Researcher: Which surface does this 74-residue minibinder cover on its target, a MarR family DNA-binding transcriptional regulator from Thermoflavimicrobium?

Target sequence: MKQLITLLLQHGLKPLLFDSEIGKLERKFTRSELIALILIKHKGQMTMSQLAAELGAPLSTVTSIGQRLKRRGFIERTRDPKDRRNIIIHLTENGEQLAQQLMELVNQVLKRIEQVLTTEEQEQLLTLIVKVMKAIQTMEPVEKMEQPTIRRINITE

Starting binder: PPRERFFRVIRDMFRILYRALRSKPGEISPEDVFYELLRAYNRLPDDVDEFEGNIALILFLILAFVVRRHFRRQ

Here is the predicted structure of the unmutated complex.
């Protein structure tokens, strides 16, 4: 297990972790900041509330993320003409370039996986991932064992 | 606890995969699934250790690959 993970890191993820200009930017940004850029690029623009929903974070946290990205020149904020209480966020040119570079890095990793594995190995990977997925999806939560009577587990929802 | 939140993120990624694989052709796009996976990955706590962080990233990338492969087969 540890040998397999080490091997994957050496061959599949090494450019992501150690050897790119993106690595320098990743030290300057949190995960949520980088993911925010990707999500804004995908949508084209967002309100602050939409970004909070996308990130699954409180609005105060998302406001801080937006302030840092704006300060560094990666986003701009404008008021919604229809409702001036809403702040609309969109990428600057530098923000577009960074978000595009991040997506290109992801796509390079996916392409690397495709190149390293044969077609049969790719199908085997899908099969194995599906087996693991099914095992995880059928596990009962621990809190549903509150009635210790002997019976079949009866899940109604 | 950070360890329980880590495992919840892992479980959520697999739940996203499950919904994608059960979908009918044309019902959802591979891009939609990719961004759902990305949102789930974002919920990884900032205070996970380096090993857990690497596992979550590797899993996100592997699941993104598997989803893209699955939709190409259709």
């Amino acid at each position: 297990m540890k040998q397999l993970i080490t091997l994957l890191l050496q061959h599949g993820l090494k450019p992501l972790l150690f050897d790119s200009e993106i690595g320098k930017l990743e030290r300057k940004f949190t995960r949520s900041e980088l993911i925010a850029l990707i999500l804004i690029k995908h949508k084209g623009q967002m309100t602050m509330s939409q970004l909070a929903a996308e990130l699954g974070a409180p609005l105060s946290t998302v406001t801080s993320i937006g302030q840092r990205l704006k300060r560094r020149g990666f986003i701009e904020r404008t008021r919604d003409p229809k409702d001036r209480r809403n702040i609309i966020i969109h990428l600057t040119e530098n923000g577009e370039q960074l978000a595009q570079q991040l997506m290109e890095l992801v796509n390079q990793v996916l392409k690397r996986i495709e190149q390293v594995l044969t077609t049969e190995e790719q199908e085997q990977l899908l099969t194995l991932i599906v087996k693991v997925m099914k095992a995880i999806q059928t596990m009962e939560p621990v809190e549903k064992m509150e009635q210790p009577t002997i019976r079949r587990i009866n899940i109604t929802e | 606890p950070p360890r329980e939140r880590f495992f919840r993120v892992i479980r959520d990624m697999f739940r996203i995969l499950y919904r994608a694989l059960r979908s009918k052709p044309g019902e959802i796009s591979p891009e939609d699934v990719f961004y759902e996976l990305l949102r789930a990955y974002n919920r990884l706590p900032d205070d996970v250790d380096e090993f857990e962080g690497n596992i979550a990233l590797i899993l996100f990338l592997i699941l993104a690959f598997v989803v893209r492969r699955h939709f190409r087969r259709q």

Modeller: It covers a largely helical, hydrophobic surface with charged edges. Binder helix 1 lies against target Met133 and Ile136, helix 2 against target Ile35 and Met103, and helix 3 along target Leu110, Ile113 and Ile129. All structures and binding effects here are computed, so experiments might show something different.

Researcher: Taking that binder as the template, what does L21F+P45Q+L59W do?

Modeller: It is predicted to be beneficial, and becomes the template. Binder Leu21 reaches only target Met133, whereas the larger Phe21 also covers Leu126 and Val130. Binder Trp59 picks up target Ile129, while Gln45 gives up proline's backbone hydrogen bond to target Arg31. Broader hydrophobic coverage probably helps, though no mutation is tested alone.

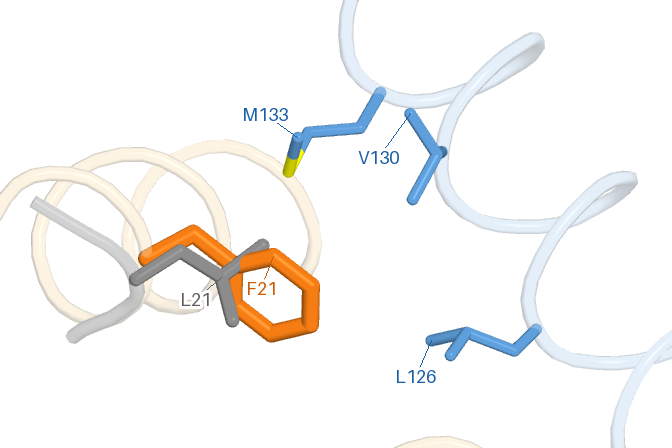
L21F, with the old side chain gray, the new one orange, and target Leu126, Val130 and Met133 blue. Each close-up shows one of several predicted models, with close polar atoms joined by dashes; only those that persist from model to model count as bonds in the text.

Researcher: How does L38Q+R43M+L61F compare with that?

Modeller: This variant is predicted to be strongly deleterious, so the template stays. Binder Leu38 nestles among target Ile35, Ile38 and Leu39, but glutamine keeps only Ile38. Binder Met43 meets target Gly56, and Phe61 trades target Phe18 for Leu17, Ile22 and Val106. A polar amide in a greasy patch is a plausible cost.

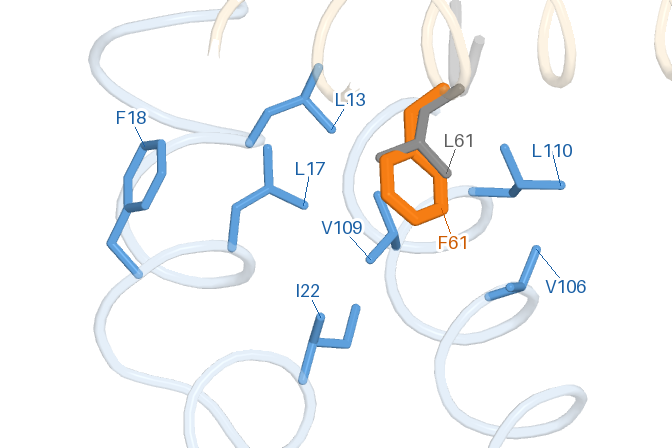
L61F among target Leu17, Phe18, Ile22, Val106 and Val109.

Researcher: What about R39N+L63M+F65L?

Modeller: The prediction is strongly deleterious. Binder Asn39 replaces a salt bridge to target Glu54 with a hydrogen bond, and Met63 lets go of target Ile129. Binder Leu65 retains target Ile113 and Glu114 but lacks the ring's reach to Gln122 and Leu125. Any of these losses could matter.

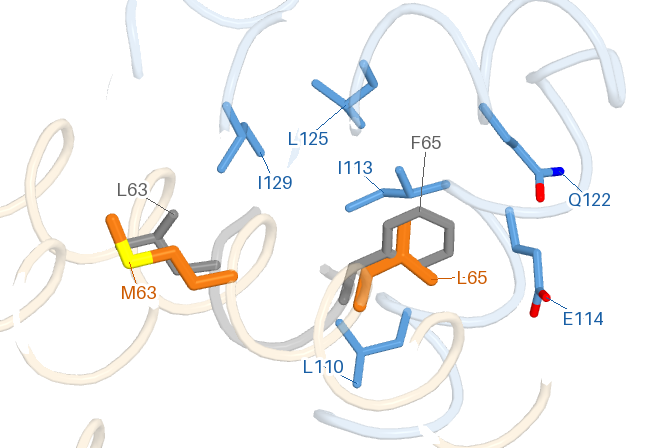
F65L+L63M beside target Ile113, Glu114, Gln122, Leu125 and Ile129.

Researcher: And N42I+G53Q+F65Q?

Modeller: That is predicted to be strongly deleterious too, and the binder shifts position. Binder Asn42 hydrogen-bonds to target Ser32 and the Leu55 backbone, which an isoleucine side chain cannot do. Binder Gln65 loses target Glu114, Gln122 and Leu125. A new backbone hydrogen bond from binder Gln53 to target Arg31 apparently fails to compensate.

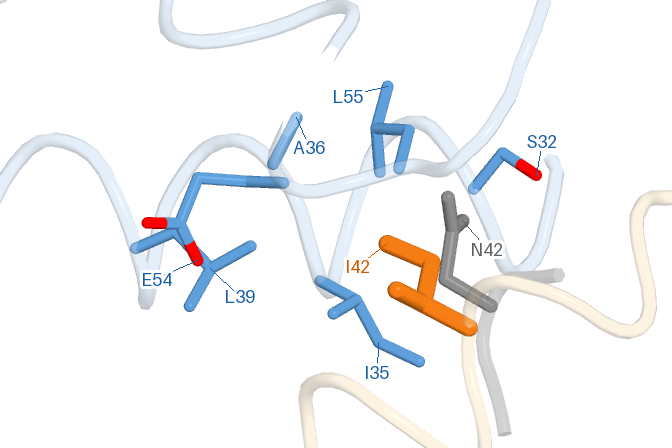
N42I near target Ser32, Ile35 and Leu55.

Researcher: What happens with L38I+N42M+V66A?

Modeller: A large deleterious effect is predicted. Binder Met42 makes hydrophobic contacts but forfeits asparagine's hydrogen bonds. Binder Ile38, branched nearer the backbone than leucine, loses target Ile35, while the short Ala66 leaves target Leu125 and only grazes Ile129. Hydrophobicity without the matching shape seems insufficient.

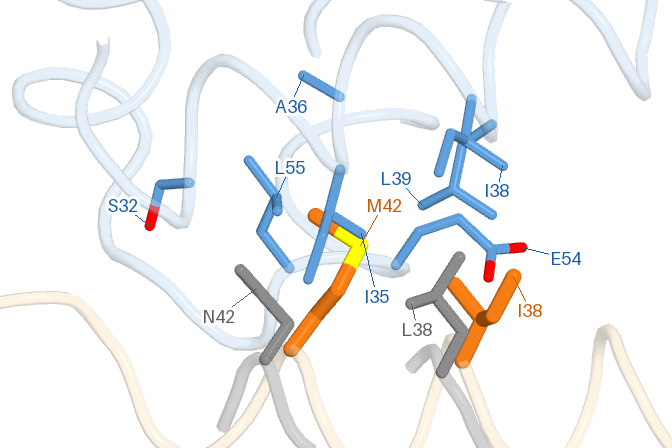
N42M+L38I with target Ser32, Ile35, Ile38, Leu39 and Leu55.

Researcher: How does Y35S+F65N+R73K fare?

Modeller: It is predicted to be strongly deleterious, and the binder cannot be placed reliably. In the template, binder Tyr35 rests on target His42, Phe65 spans target Ile113 and Leu125, and Arg73 pairs with target Glu123. Replacing aromatic rings with small polar groups may remove too much packing, but there are no dependable new contacts to check.

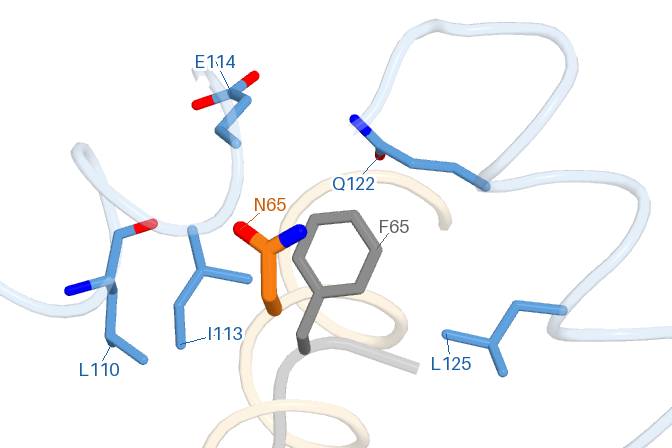
F65N with target Ile113, Glu114, Gln122 and Leu125.

Researcher: What does R15L+R39M+V48Y give?

Modeller: The variant is predicted to be deleterious. Binder Arg15 and Arg39 surrender salt bridges to target Glu143 and Glu54, and their replacements lean on target Gln137 and Leu55 instead. Binder Tyr48, in a loop, finds no lasting partner. Lost charge pairing is a reasonable explanation.

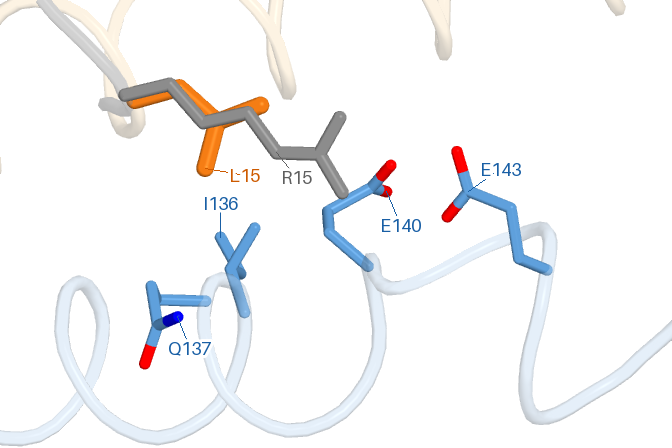
R15L near target Gln137, Glu140 and Glu143.

Researcher: And F14I+D46Q+I62F?

Modeller: Together they are predicted to be strongly deleterious. In the binder's loop, Asp46 hydrogen-bonds to target Thr30, Ser32 and the Arg31 backbone; the longer, uncharged glutamine bonds to the target's Leu55 backbone instead. Binder Ile14 loses target Ile129 and Val132, and Phe62 merely brushes target Ile129. Both the broken polar network and thinner packing may contribute.

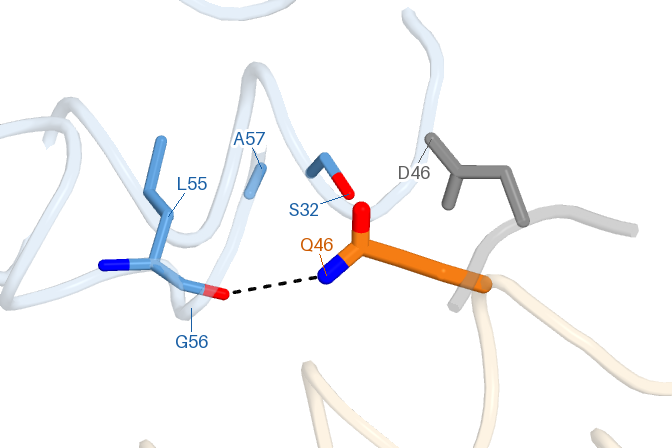
D46Q, with the old binder overlaid on the new pose, near target Ser32, Leu55 and Gly56.

Researcher: What about R15Y+F21L+R39V?

Modeller: This combination is predicted to be strongly deleterious. Returning binder position 21 to leucine uncovers target Leu126 and Val130, while Tyr15 and Val39 cannot form salt bridges with target Glu143 and Glu54. That fits a role for both the ring and the charges, without separating them.

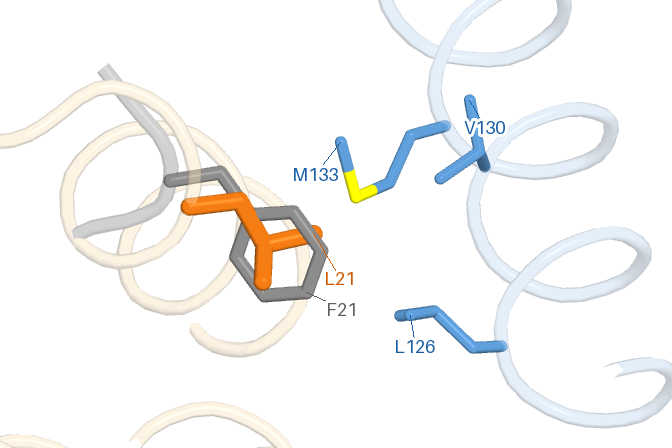
F21L against target Leu126, Val130 and Met133.

Researcher: How does L17M+F34L+R73L turn out?

Modeller: Strongly deleterious, according to the prediction. Binder Met17 preserves the contact with target Met133. However, binder Leu34 loses the ring's hold on target Met103 and Val106, and Leu73 loses both target Leu126 and the Glu123 salt bridge. Those mutations look the likelier causes.

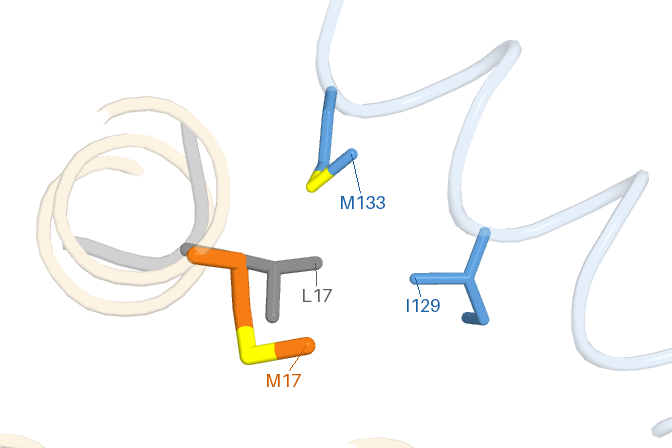
L17M beside target Ile129 and Met133.

Researcher: What is the effect of F14Y+R15V+L38M?

Modeller: It is predicted to be strongly deleterious. Binder Tyr14 keeps most of phenylalanine's contacts but loses target Ile129, and its hydroxyl may suit this nonpolar patch poorly. Binder Val15 drops the salt bridge to target Glu143, and Met38 misses target Leu39. Modest losses may be adding up.

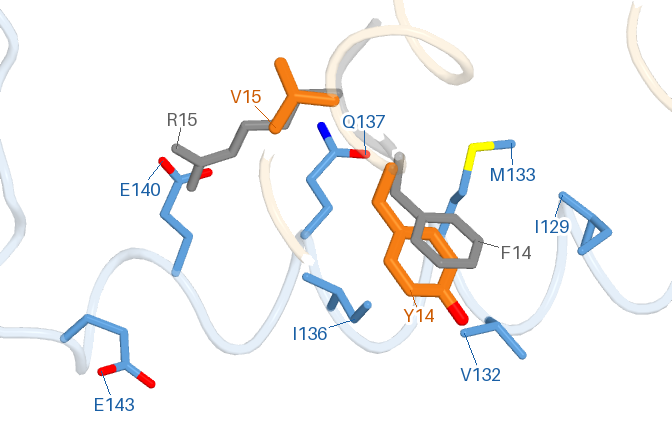
F14Y+R15V with target Ile129, Val132, Met133, Ile136 and Glu143.

Researcher: And F34W+F65L+R73Q?

Modeller: The predicted effect is strongly deleterious, with the binder settling differently. Its bulkier Trp34 exchanges target Val106 for Ile38, and its Leu65 again falls short of target Gln122 and Leu125. Uncharged binder Gln73 only skims target Glu123 and Leu126, suggesting a looser fit along helix 3.

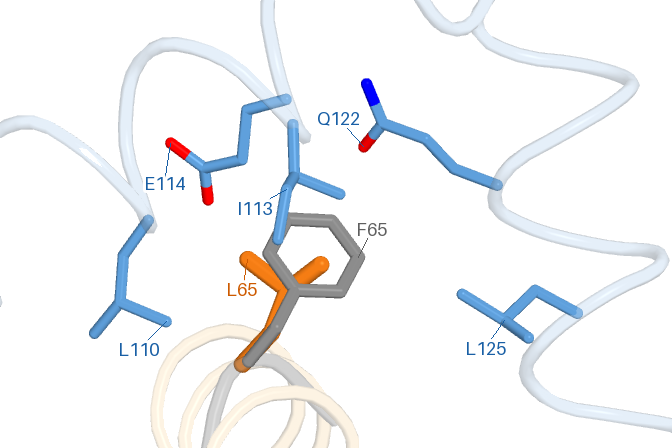
F65L near target Ile113, Glu114, Gln122 and Leu125.

Researcher: What happens with I55L+L61F+A64L?

Modeller: This variant is predicted to be beneficial, and takes over as the template. Binder Phe61 keeps target Val109 and trades Phe18 for Leu17 and Val106, while binder Asn54 and Ile58 take up target Phe18. Binder Leu64 puts a larger side chain against target Leu110, and binder Leu55 makes no persistent contact. Fuller hydrophobic packing may outweigh the losses, which include binder Trp59's contact with target Ile129 and binder Asn42's bond to target Ser32. L61F also appears in the poor variant containing L38Q, so its companions evidently matter.

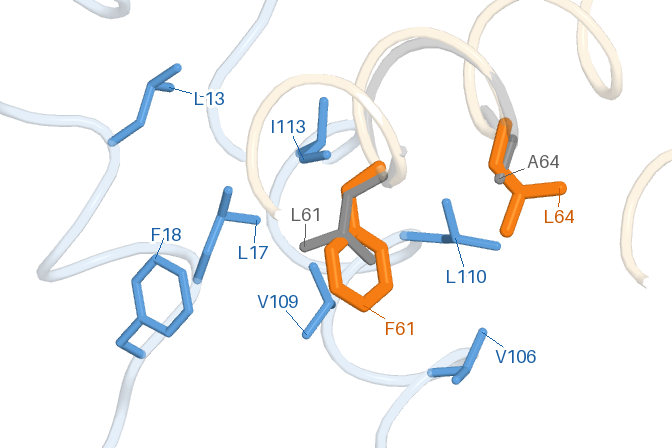
L61F+A64L among target Leu17, Phe18, Val106, Val109 and Leu110.

Researcher: How does R8Q+I58G+H70Y compare with that?

Modeller: It is predicted to be neutral, and is not carried forward. Glycine at binder position 58 removes packing against target Leu17 and Phe18, while position 8 remains unengaged. Binder Tyr70 gains target Leu126, and binder Asp46 and Glu50 form salt bridges with target Arg31 and Lys14. Gains and losses may cancel.

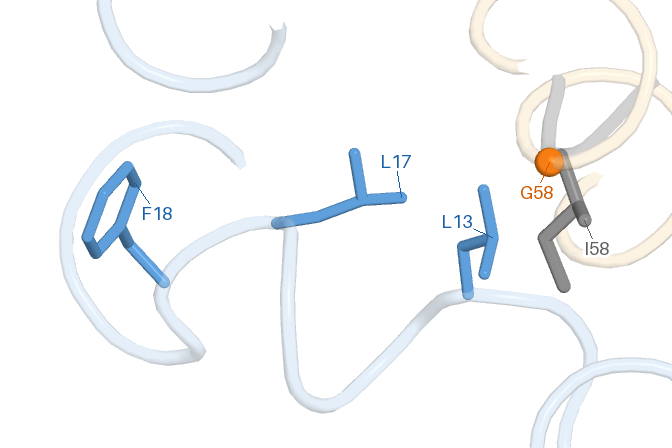
I58G beside target Leu13, Leu17 and Phe18.

Researcher: What about R15L+Y18R+L63N?

Modeller: That is predicted to be strongly deleterious. Binder Arg15 pairs with target Glu140 in this template, and leucine cannot. Binder Arg18 keeps target Gln137 but loses Met133, while Asn63 loses target Ile129. The variant removes charge beside an acid and adds polarity beside hydrophobic residues, both likely mismatches.

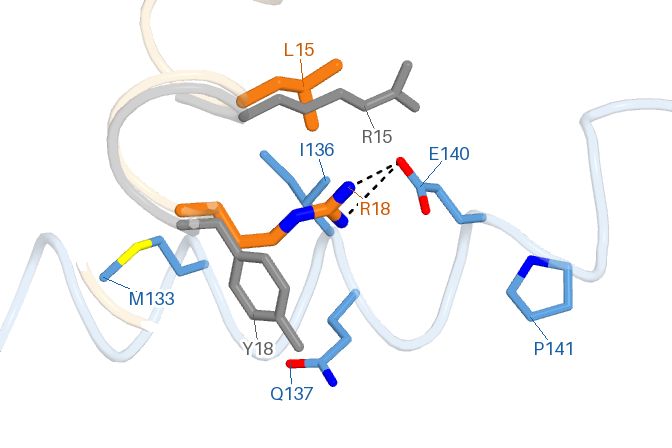
Y18R+R15L with target Met133, Ile136, Gln137 and Glu140.

Researcher: And R11H+F14I+F34L?

Modeller: The prediction is deleterious. Binder His11 settles against target Ile136, but binder Ile14 loses target Val132, and Leu34 loses target Ile38 and Val106. The smaller aliphatic side chains seem unable to cover what the phenylalanine rings do.

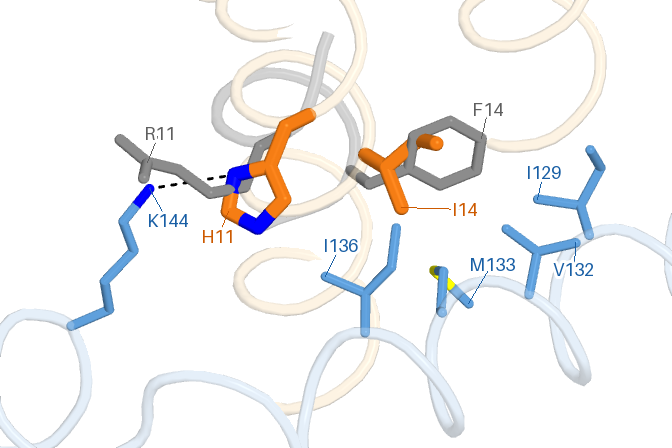
F14I+R11H near target Val132, Met133 and Ile136.

Researcher: Which design comes out best overall?

Modeller: The one carrying L21F+P45Q+L59W and I55L+L61F+A64L. It is predicted to improve on the starting binder, and its interface is modelled with confidence.

Final binder: PPRERFFRVIRDMFRILYRAFRSKPGEISPEDVFYELLRAYNRLQDDVDEFEGNLALIWFFILLFVVRRHFRRQ

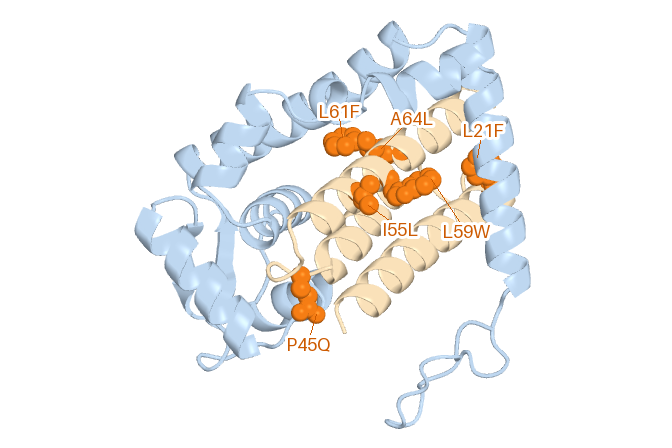
The final complex, with the target pale blue, the binder pale orange and side chains that differ from the start as orange spheres.

Researcher: So what does this target want from a binder?

Modeller: The predictions favor broad hydrophobic coverage bordered by specific polar contacts, although grouped mutations make each position's role an inference. On the binder, that means phenylalanine at 14 and 21 and tyrosine at 18 around target Met133, phenylalanine at 34 and 61 around target Val106, and phenylalanine at 65 between target Ile113 and Leu125. Binder Leu38, Leu63, Leu64 and Val66 supply aliphatic packing.

At the edges, they favor binder arginines at 15, 39 and 73 facing target glutamates, binder Asn42 bonding to the target's Leu55 backbone, and binder Asp46 bonding around target Thr30 to Ser32. They disfavor shrinking the interface rings, putting polar groups at binder positions 38, 63 or 65, removing those arginines' charges, and replacing the short hydrogen-bonding side chains at 42 and 46 with greasy or longer ones.